# Mutating a minibinder against a WXG100 family protein

The target was a WXG100 family type VII secretion target from Chloroflexota.

Target sequence: MFSHEEIKLDYGMAEAMIQSFKAGHQELQQASGNMKKIADQLESGALLGKGGEAFVDAINGGLVPSINKLAEKFEELAGDVQDAVRFMQQADKRAKSKF

Starting binder: SKSKQTIEIIKQMLKAVEILLKIVKKMAAASGDEQIAGVIEPLKEMKKALSKALKEEEEEEEEGEEEGEDEEVEKLFEQLAKMFMDLKEKISSL

In silico complex, binder last:
């Protein structure tokens, strides 16, 4: 049987998870932009041998899409935790309304 | 110079990979998601490759050994390219 204090702890942990996933999403978007800048530097610079061309292609076609996919996943996880919080809040309101 | 440009690019990449690794470790712990945690080892290998390359490039610049540098840089970039495409495949299942 959960006490009121235990319900508050679960809610606080859920809010910390939501904030963490949203912060991770923002940080990954910044990382994606930084990687594009590195690819642009290579394209404008003198390092365009076979390895340089493959590296630029792999940044733009592999790494950047991977970072964006991770960012999408973190946004989805934040949403899932938000839904769980709404469910816990509805359960708490039902319990309180019986008094 | 070409050597200094190479070192600067490697430094920027190492910093970027370190940031990614930090973010992924934090998210794996917060989510308990094994697929996210599976991204940690590829990022660690990328960090190791970049750290080793940076150390070797800085030592070669000091000694003035520039011709071998171009071939080693080409191999590094090809290695990283393969790592990035492998990462994409691993992440596509998320």
């Amino acid at each position: 049987m959960f006490s009121h204090e235990e319900i508050k702890l679960d809610y606080g942990m859920a809010e910390a998870m939501i904030q963490s996933f949203k912060a991770g999403h923002q940080e990954l978007q910044q990382a994606s932009g930084n990687m594009k800048k590195i690819a642009d530097q290579l394209e404008s610079g003198a390092l365009l041998g076979k390895g340089g061309e493959a590296f630029v292609d792999a940044i733009n076609g592999g790494l950047v899409p991977s970072i964006n996919k991770l960012a999408e996943k973190f946004e989805e996880l934040a949403g899932d935790v938000q839904d769980a919080v709404r469910f816990m809040q509805q359960a708490d309101k039902r319990a309180k309304s019986k008094f | 110079s070409k050597s200094k440009q190479t070192i600067e690019i490697i430094k920027q990449m190492l910093k970027a990979v370190e940031i990614l690794l930090k973010i992924v470790k934090k998210m794996a712990a917060a989510s308990g998601d094994e697929q996210i945690a599976g991204v940690i080892e590829p990022l660690k290998e990328m960090k190791k490759a970049l750290s080793k390359a940076l150390k070797e490039e800085e030592e070669e610049e000091e000694e003035g050994e520039e011709e071998g540098e171009d071939e080693e840089v080409e191999k590094l970039f090809e290695q990283l390219a393969k790592m990035f495409m492998d990462l994409k495949e691993k992440i596509s299942s998320l």

All structures and changes in binding described here were predicted by computation, and none was measured.

## 1. A30Q

With A30Q, the modelled interface improved. The alanine in binder helix 1 had rested against target F21, whereas the longer, polar glutamine hydrogen-bonded to target S20. Binder A16, I36 and V39 also gained packing against target M35, K73 and L70, respectively, so the benefit may have extended beyond the new bond. This mutant became the current lead.

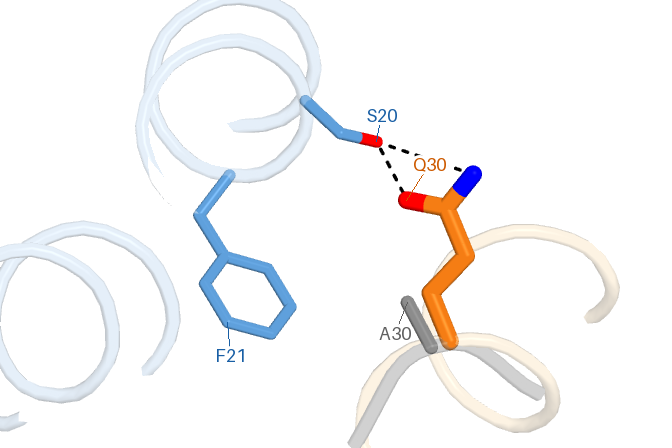
A30Q beside target S20 and F21, with the old side chain in gray, the new one in orange and target residues in blue. The close-ups each come from a single predicted structure, whose polar contacts are dashed; the text follows the consensus of the predictions, so the two can differ.

## 2. K22R

K22R left computed binding about the same. The lysine in helix 1 had no consistent partner, while arginine formed a salt bridge with target E27. Exposed charge pairs compete with water, which may explain the lack of benefit. The mutation was not kept.

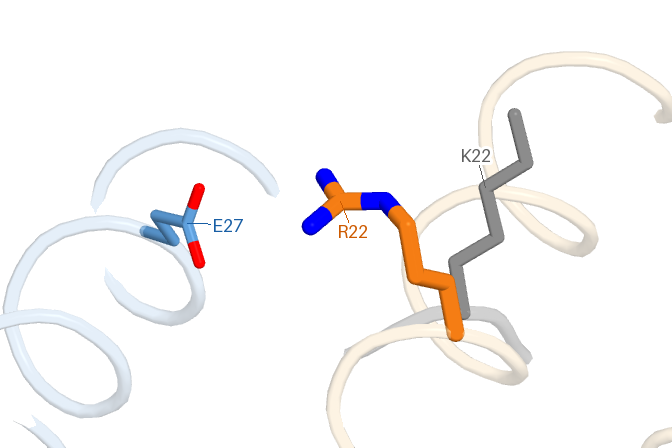
K22R with target E27.

## 3. K2L/K26G/E78Y/K88R

The mutant K2L/K26G/E78Y/K88R made no appreciable difference to computed binding. Binder position 2 moved from target L47 to A46 and L48, and G26 gave up a faint contact with target S20. In helix 3, Y78 reached target K50 and A54 as well as G51. Binder R88 preserved the lysine's hydrogen bonds and added packing on target P65. The broader contacts brought no net gain, and the current lead stood.

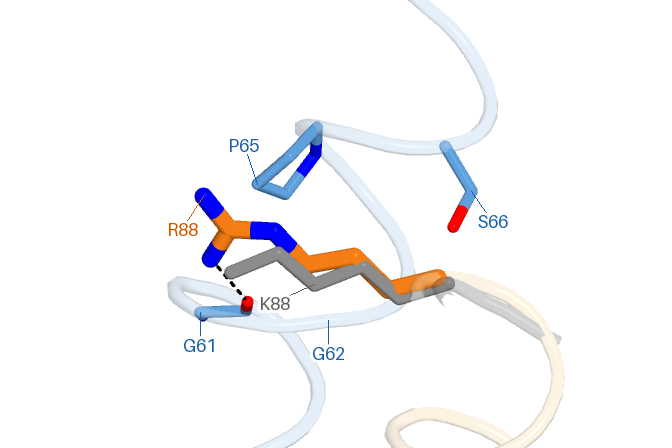
K88R with target G61, G62, P65 and S66.

## 4. F77H/F84Y/K88R

Computed binding went down sharply with F77H/F84Y/K88R. In the current lead, F77 lay against target G51 and F55, and F84 against the nonpolar patch of target F55, A58, I59 and L63. The mutant could not be placed reliably, so its contacts were unknown. Because K88R had been tolerated in mutant 3, the more polar rings at 77 and 84 were the likelier cause, though neither was tested alone. The set was discarded.

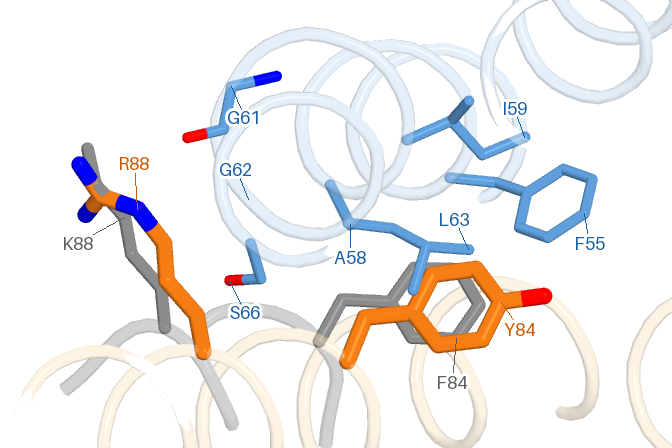
F84Y and K88R with target F55, A58, I59, G61, G62, L63 and S66.

## 5. Q30F/F77L/F84Y

Under Q30F/F77L/F84Y, the modelled interface deteriorated severely. Again no dependable binding arrangement emerged. Q30F removed the amide that had bonded to target S20, and F77L took an aromatic ring away from target G51 and F55. F84Y, shared with mutant 4, may have forced a hydroxyl into a nonpolar patch, but both mutants also replaced binder F77, so the effects could not be separated. Nothing was carried forward.

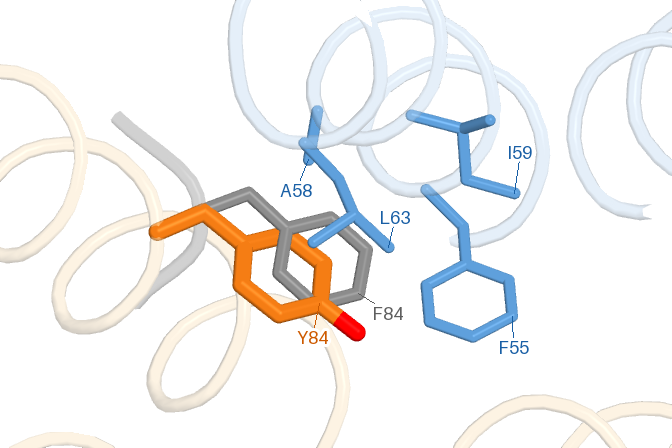
F84Y with target F55, A58, I59 and L63.

## 6. I23V/Q30L/I91V

I23V/Q30L/I91V raised computed binding. Binder V23 kept target E27 and L28 and also met G24 and F74, perhaps because a shorter side chain let helix 1 settle closer. Binder L30 exchanged the hydrogen bond to target S20 for nonpolar packing on F21. In helix 3, V91 retained target S66, K69 and L70, while binder A81 lost target A54. No single mutation could be credited, and all three entered the current lead.

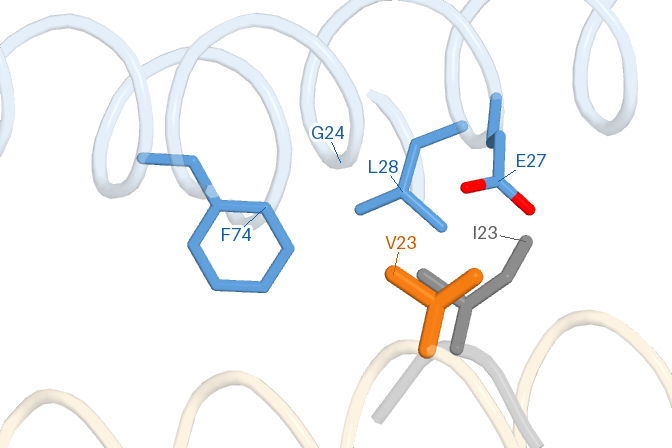
I23V with target G24, E27, L28 and F74.

## 7. L80T

The modelled interface deteriorated with L80T. Both side chains at this helix 3 position touched target F55, and binder V24 and E74 even gained packing on target L70 and G49, respectively. The shorter, more polar threonine probably covered the aromatic ring less well. Leucine was retained.

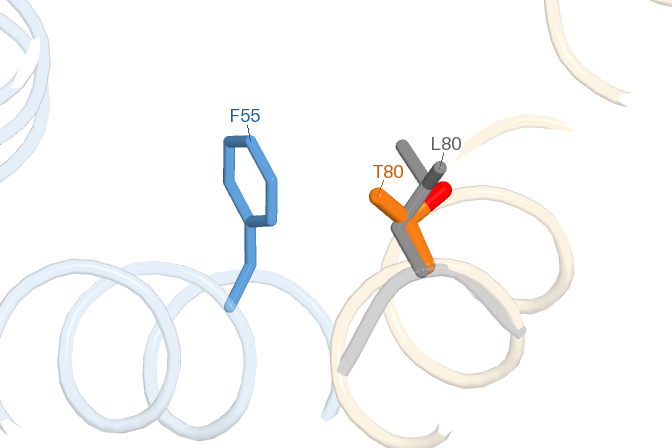
L80T with target F55.

## 8. Q12F/L30M/L80K

Q12F/L30M/L80K sent computed binding down steeply. Binder position 12 stayed on target I38, position 30 shifted from target F21 to S20, and binder L94 lost target L70. Binder K80 still lay against target F55 but brought a charge to that nonpolar surface. Together with L80T, this suggested that position 80 needed a hydrophobic residue, although the other mutations may have contributed. The current lead was unchanged.

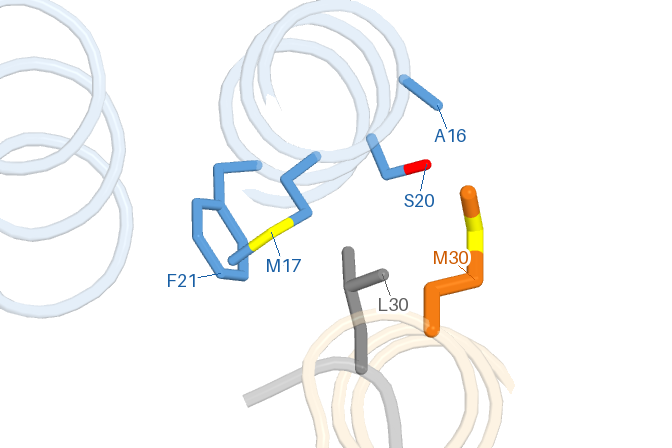
L30M with target A16, M17, S20 and F21.

## 9. I9L/A53L/E60M/E74D

For I9L/A53L/E60M/E74D, computed binding went up. In helix 1, L9 spanned target I38, Q41 and L42, where isoleucine had met only L42. In helix 2, L53 grazed target F55 and M60 made no lasting contact. Binder D74, like the glutamate before it, only brushed the region around target G51.

Elsewhere, binder M13, L20 and F77 gained target I59, L28 and G52, respectively. This suggested a closer overall fit, without showing which mutation produced it. The mutant became the current lead.

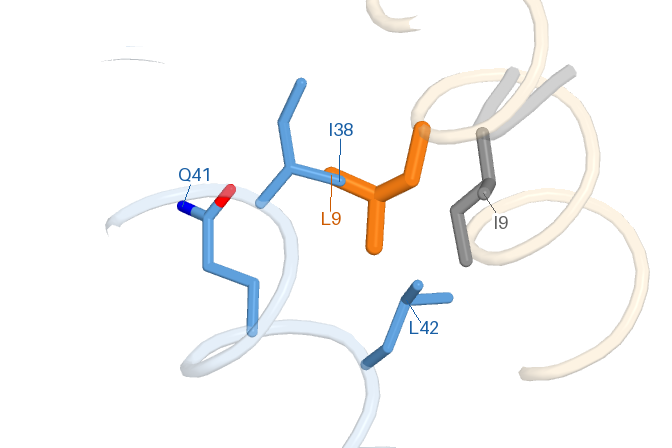
I9L with target I38, Q41 and L42.

## 10. L30K/L53H/E67L/M85Y

L30K/L53H/E67L/M85Y lowered computed binding. Binder K30 left target M17 and F21 for S20, binder H53 lost the light touch on target F55, and loop position 67 remained out of contact. Binder Y85 added a hydrogen bond to the backbone of target D57 and packing on G62, but binder M13 and L20 lost target I59 and L28, respectively. The lost hydrophobic packing may have outweighed the additions, and the set was dropped.

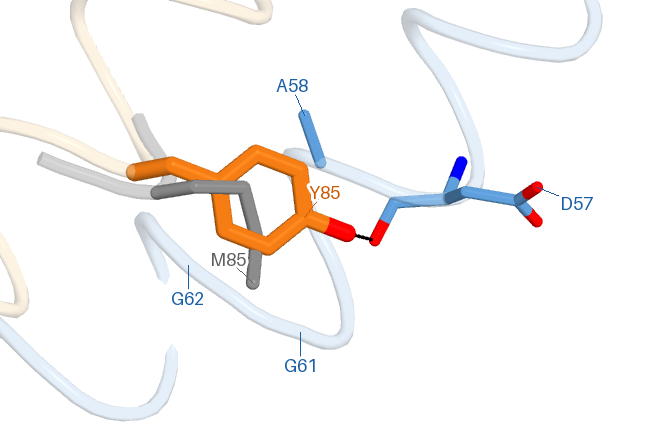
M85Y with target D57, A58, G61 and G62.

## 11. L9E/I36M/D74I/E78R

Computed binding held roughly level with L9E/I36M/D74I/E78R. Binder E9 kept target Q41 and L42 but not I38, and binder M36 stayed on target F74. In helix 3, I74 leaned on target K50, while R78 lost the glutamate's contact with target G51. Gains and losses here and elsewhere may have cancelled. The current lead remained in place.

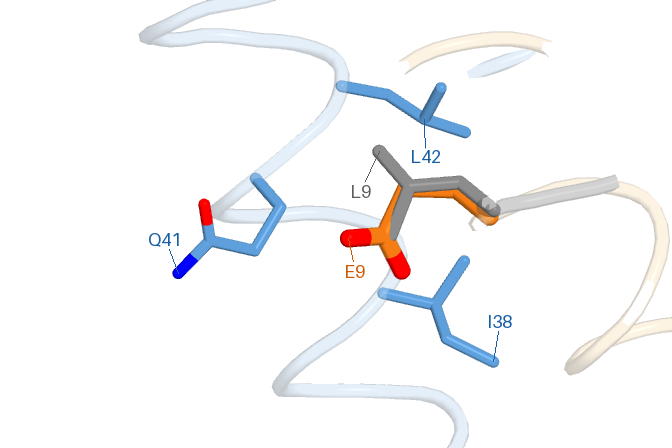
L9E with target I38, Q41 and L42.

## 12. S31T

After S31T, the modelled interface was neither clearly better nor worse. Threonine in helix 1 sat against target F21 as serine had. Binder K22 gained a salt bridge to target E27 and binder V23 reached target F74, but binder L30 lost target M17. The extra methyl group offered no evident advantage and was not adopted.

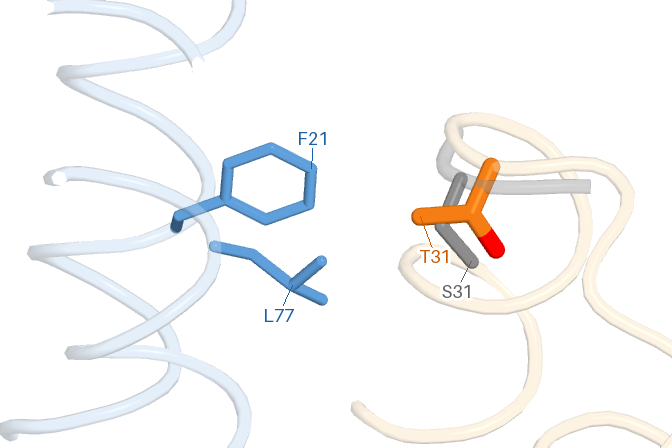
S31T with target F21 and L77.

## 13. K26N

K26N had little effect on computed binding. The helix 1 lysine had only skimmed target S20, and asparagine found no stable partner, consistent with a peripheral position. New contacts from binder K2 to target A46 and binder L94 to target K73 did not translate into a gain. Lysine stayed.

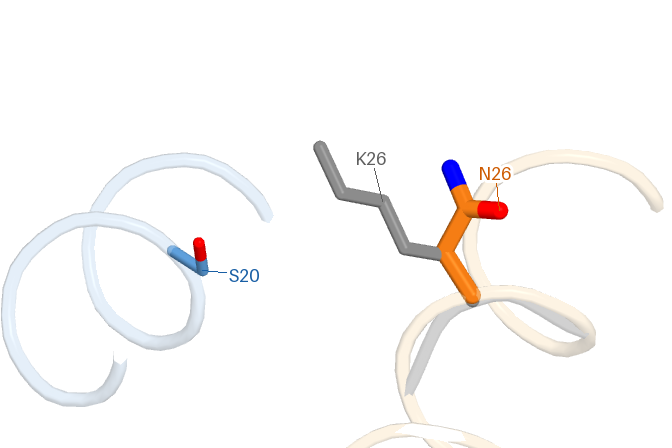
K26N with target S20.

## 14. I36L

With I36L, computed binding was essentially unchanged. Both isomers packed from helix 2 against target F74, as methionine had in mutant 11, suggesting that several nonpolar shapes fitted there. Additions elsewhere included binder S31 against target L77 and a salt bridge from binder D33 to target K73, but the mutant did not displace the current lead.

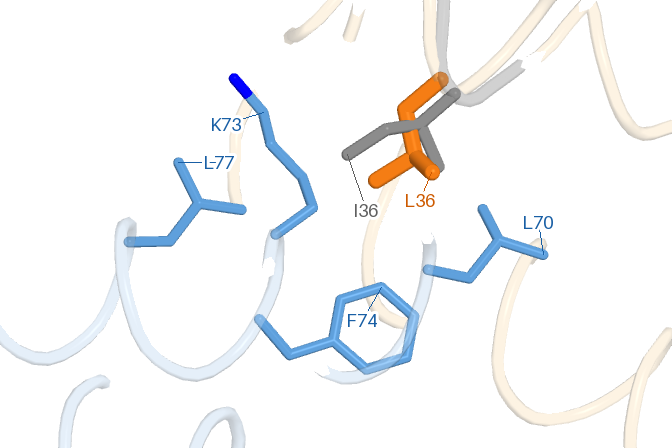
I36L with target L70, K73, F74 and L77.

## 15. L9F/K26E/L50I/L94A

The combination L9F/K26E/L50I/L94A made the modelled interface deteriorate. Binder F9 touched target Q41 and L42 but missed I38, and binder E26 and I50 lost marginal contacts with target S20 and F55, respectively. At the binder's C terminus, A94 no longer reached target L70. Since position 9 had lost I38 without net harm in mutant 11, shortening L94 was a plausible contributor, though it was not isolated. None of these mutations was kept.

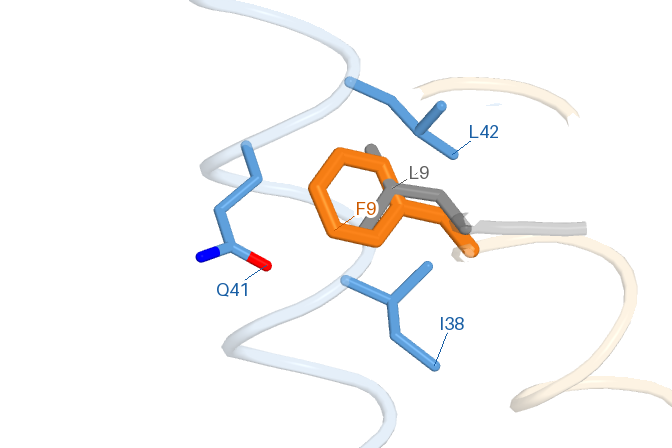
L9F with target I38, Q41 and L42.

## 16. M27W

Computed binding fell with M27W. The helix 1 methionine had linked target S20 and F21 with F74. Tryptophan instead lay against target L70, K73, F74 and L77, while binder S31, I36 and V39 lost target F21, F74 and L70, respectively. The bulky ring appeared to make its contacts at its neighbours' expense, and methionine was retained.

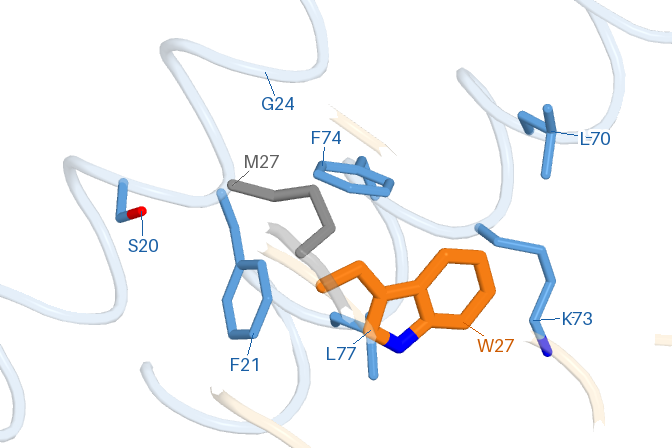
M27W with target S20, F21, G24, L70, K73, F74 and L77.

## 17. L9I/I19V/D74N/F77Y

L9I/I19V/D74N/F77Y left the modelled interface about as good as before. Binder I9 held target Q41 and L42 without I38, while binder V19 and N74 only grazed target E27 and K50, respectively. Binder Y77 kept target F55 and traded G51 and G52 for L47. Position 77 could therefore accommodate a hydroxyl on its ring, at least in this combination. The current lead stood.

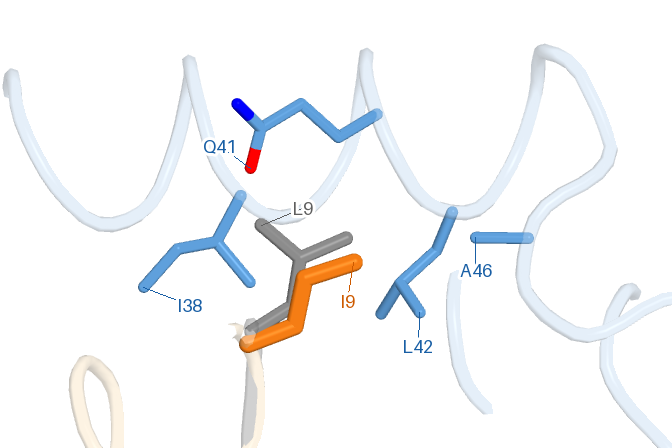
L9I with target I38, Q41, L42 and A46.

## The final design

Mutant 9 was the best overall, carrying I9L/I23V/A30L/A53L/E60M/E74D/I91V relative to the start. Its computed binding was far above that of the starting binder, and its interface was predicted with confidence.

Final sequence: SKSKQTIELIKQMLKAVEILLKVVKKMAALSGDEQIAGVIEPLKEMKKALSKLLKEEEEMEEEGEEEGEDEEVDKLFEQLAKMFMDLKEKVSSL

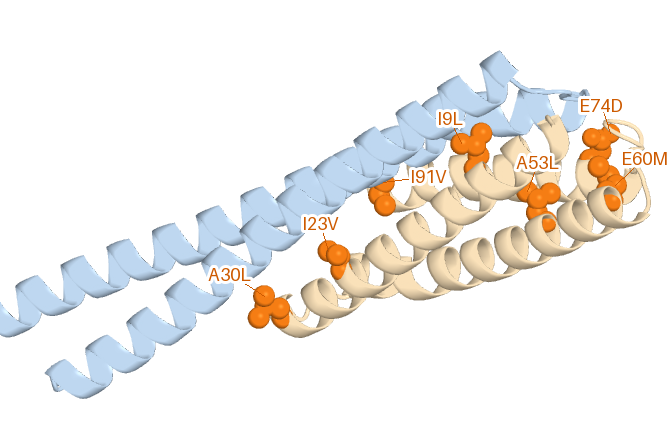
The whole final complex, with the target in pale blue, the binder in pale orange and side chains that differ from the start as orange spheres.

## What the target wants from a binder

The predictions favored a largely hydrophobic face built from binder helices 1 and 3. In helix 3, F77, L80 and F84 surrounded target F55, and the results pointed to a six-membered aromatic ring at 77, leucine at 80 and, tentatively, phenylalanine at 84. Lysine or arginine at 88 preserved hydrogen bonds to target G61 and S66, while binder V91 and L94 covered target L70.

In helix 1, aliphatic side chains of moderate size were favored: L9 and M13 near target I38, a compact V23 against target G24 and L28, a flexible M27 between target F21 and F74, and L30 on target M17 and F21. The choices at 9, 23 and 30 were supported only in combinations, and glutamine at 30 also outperformed alanine. From helix 2, nonpolar residues at 36 and 39 met target F74 and L70.

Added salt bridges and changes at binder position 26 brought no predicted gain. The predictions argued against polar or charged residues at 80, tryptophan at 27, and replacing F77 and F84 together.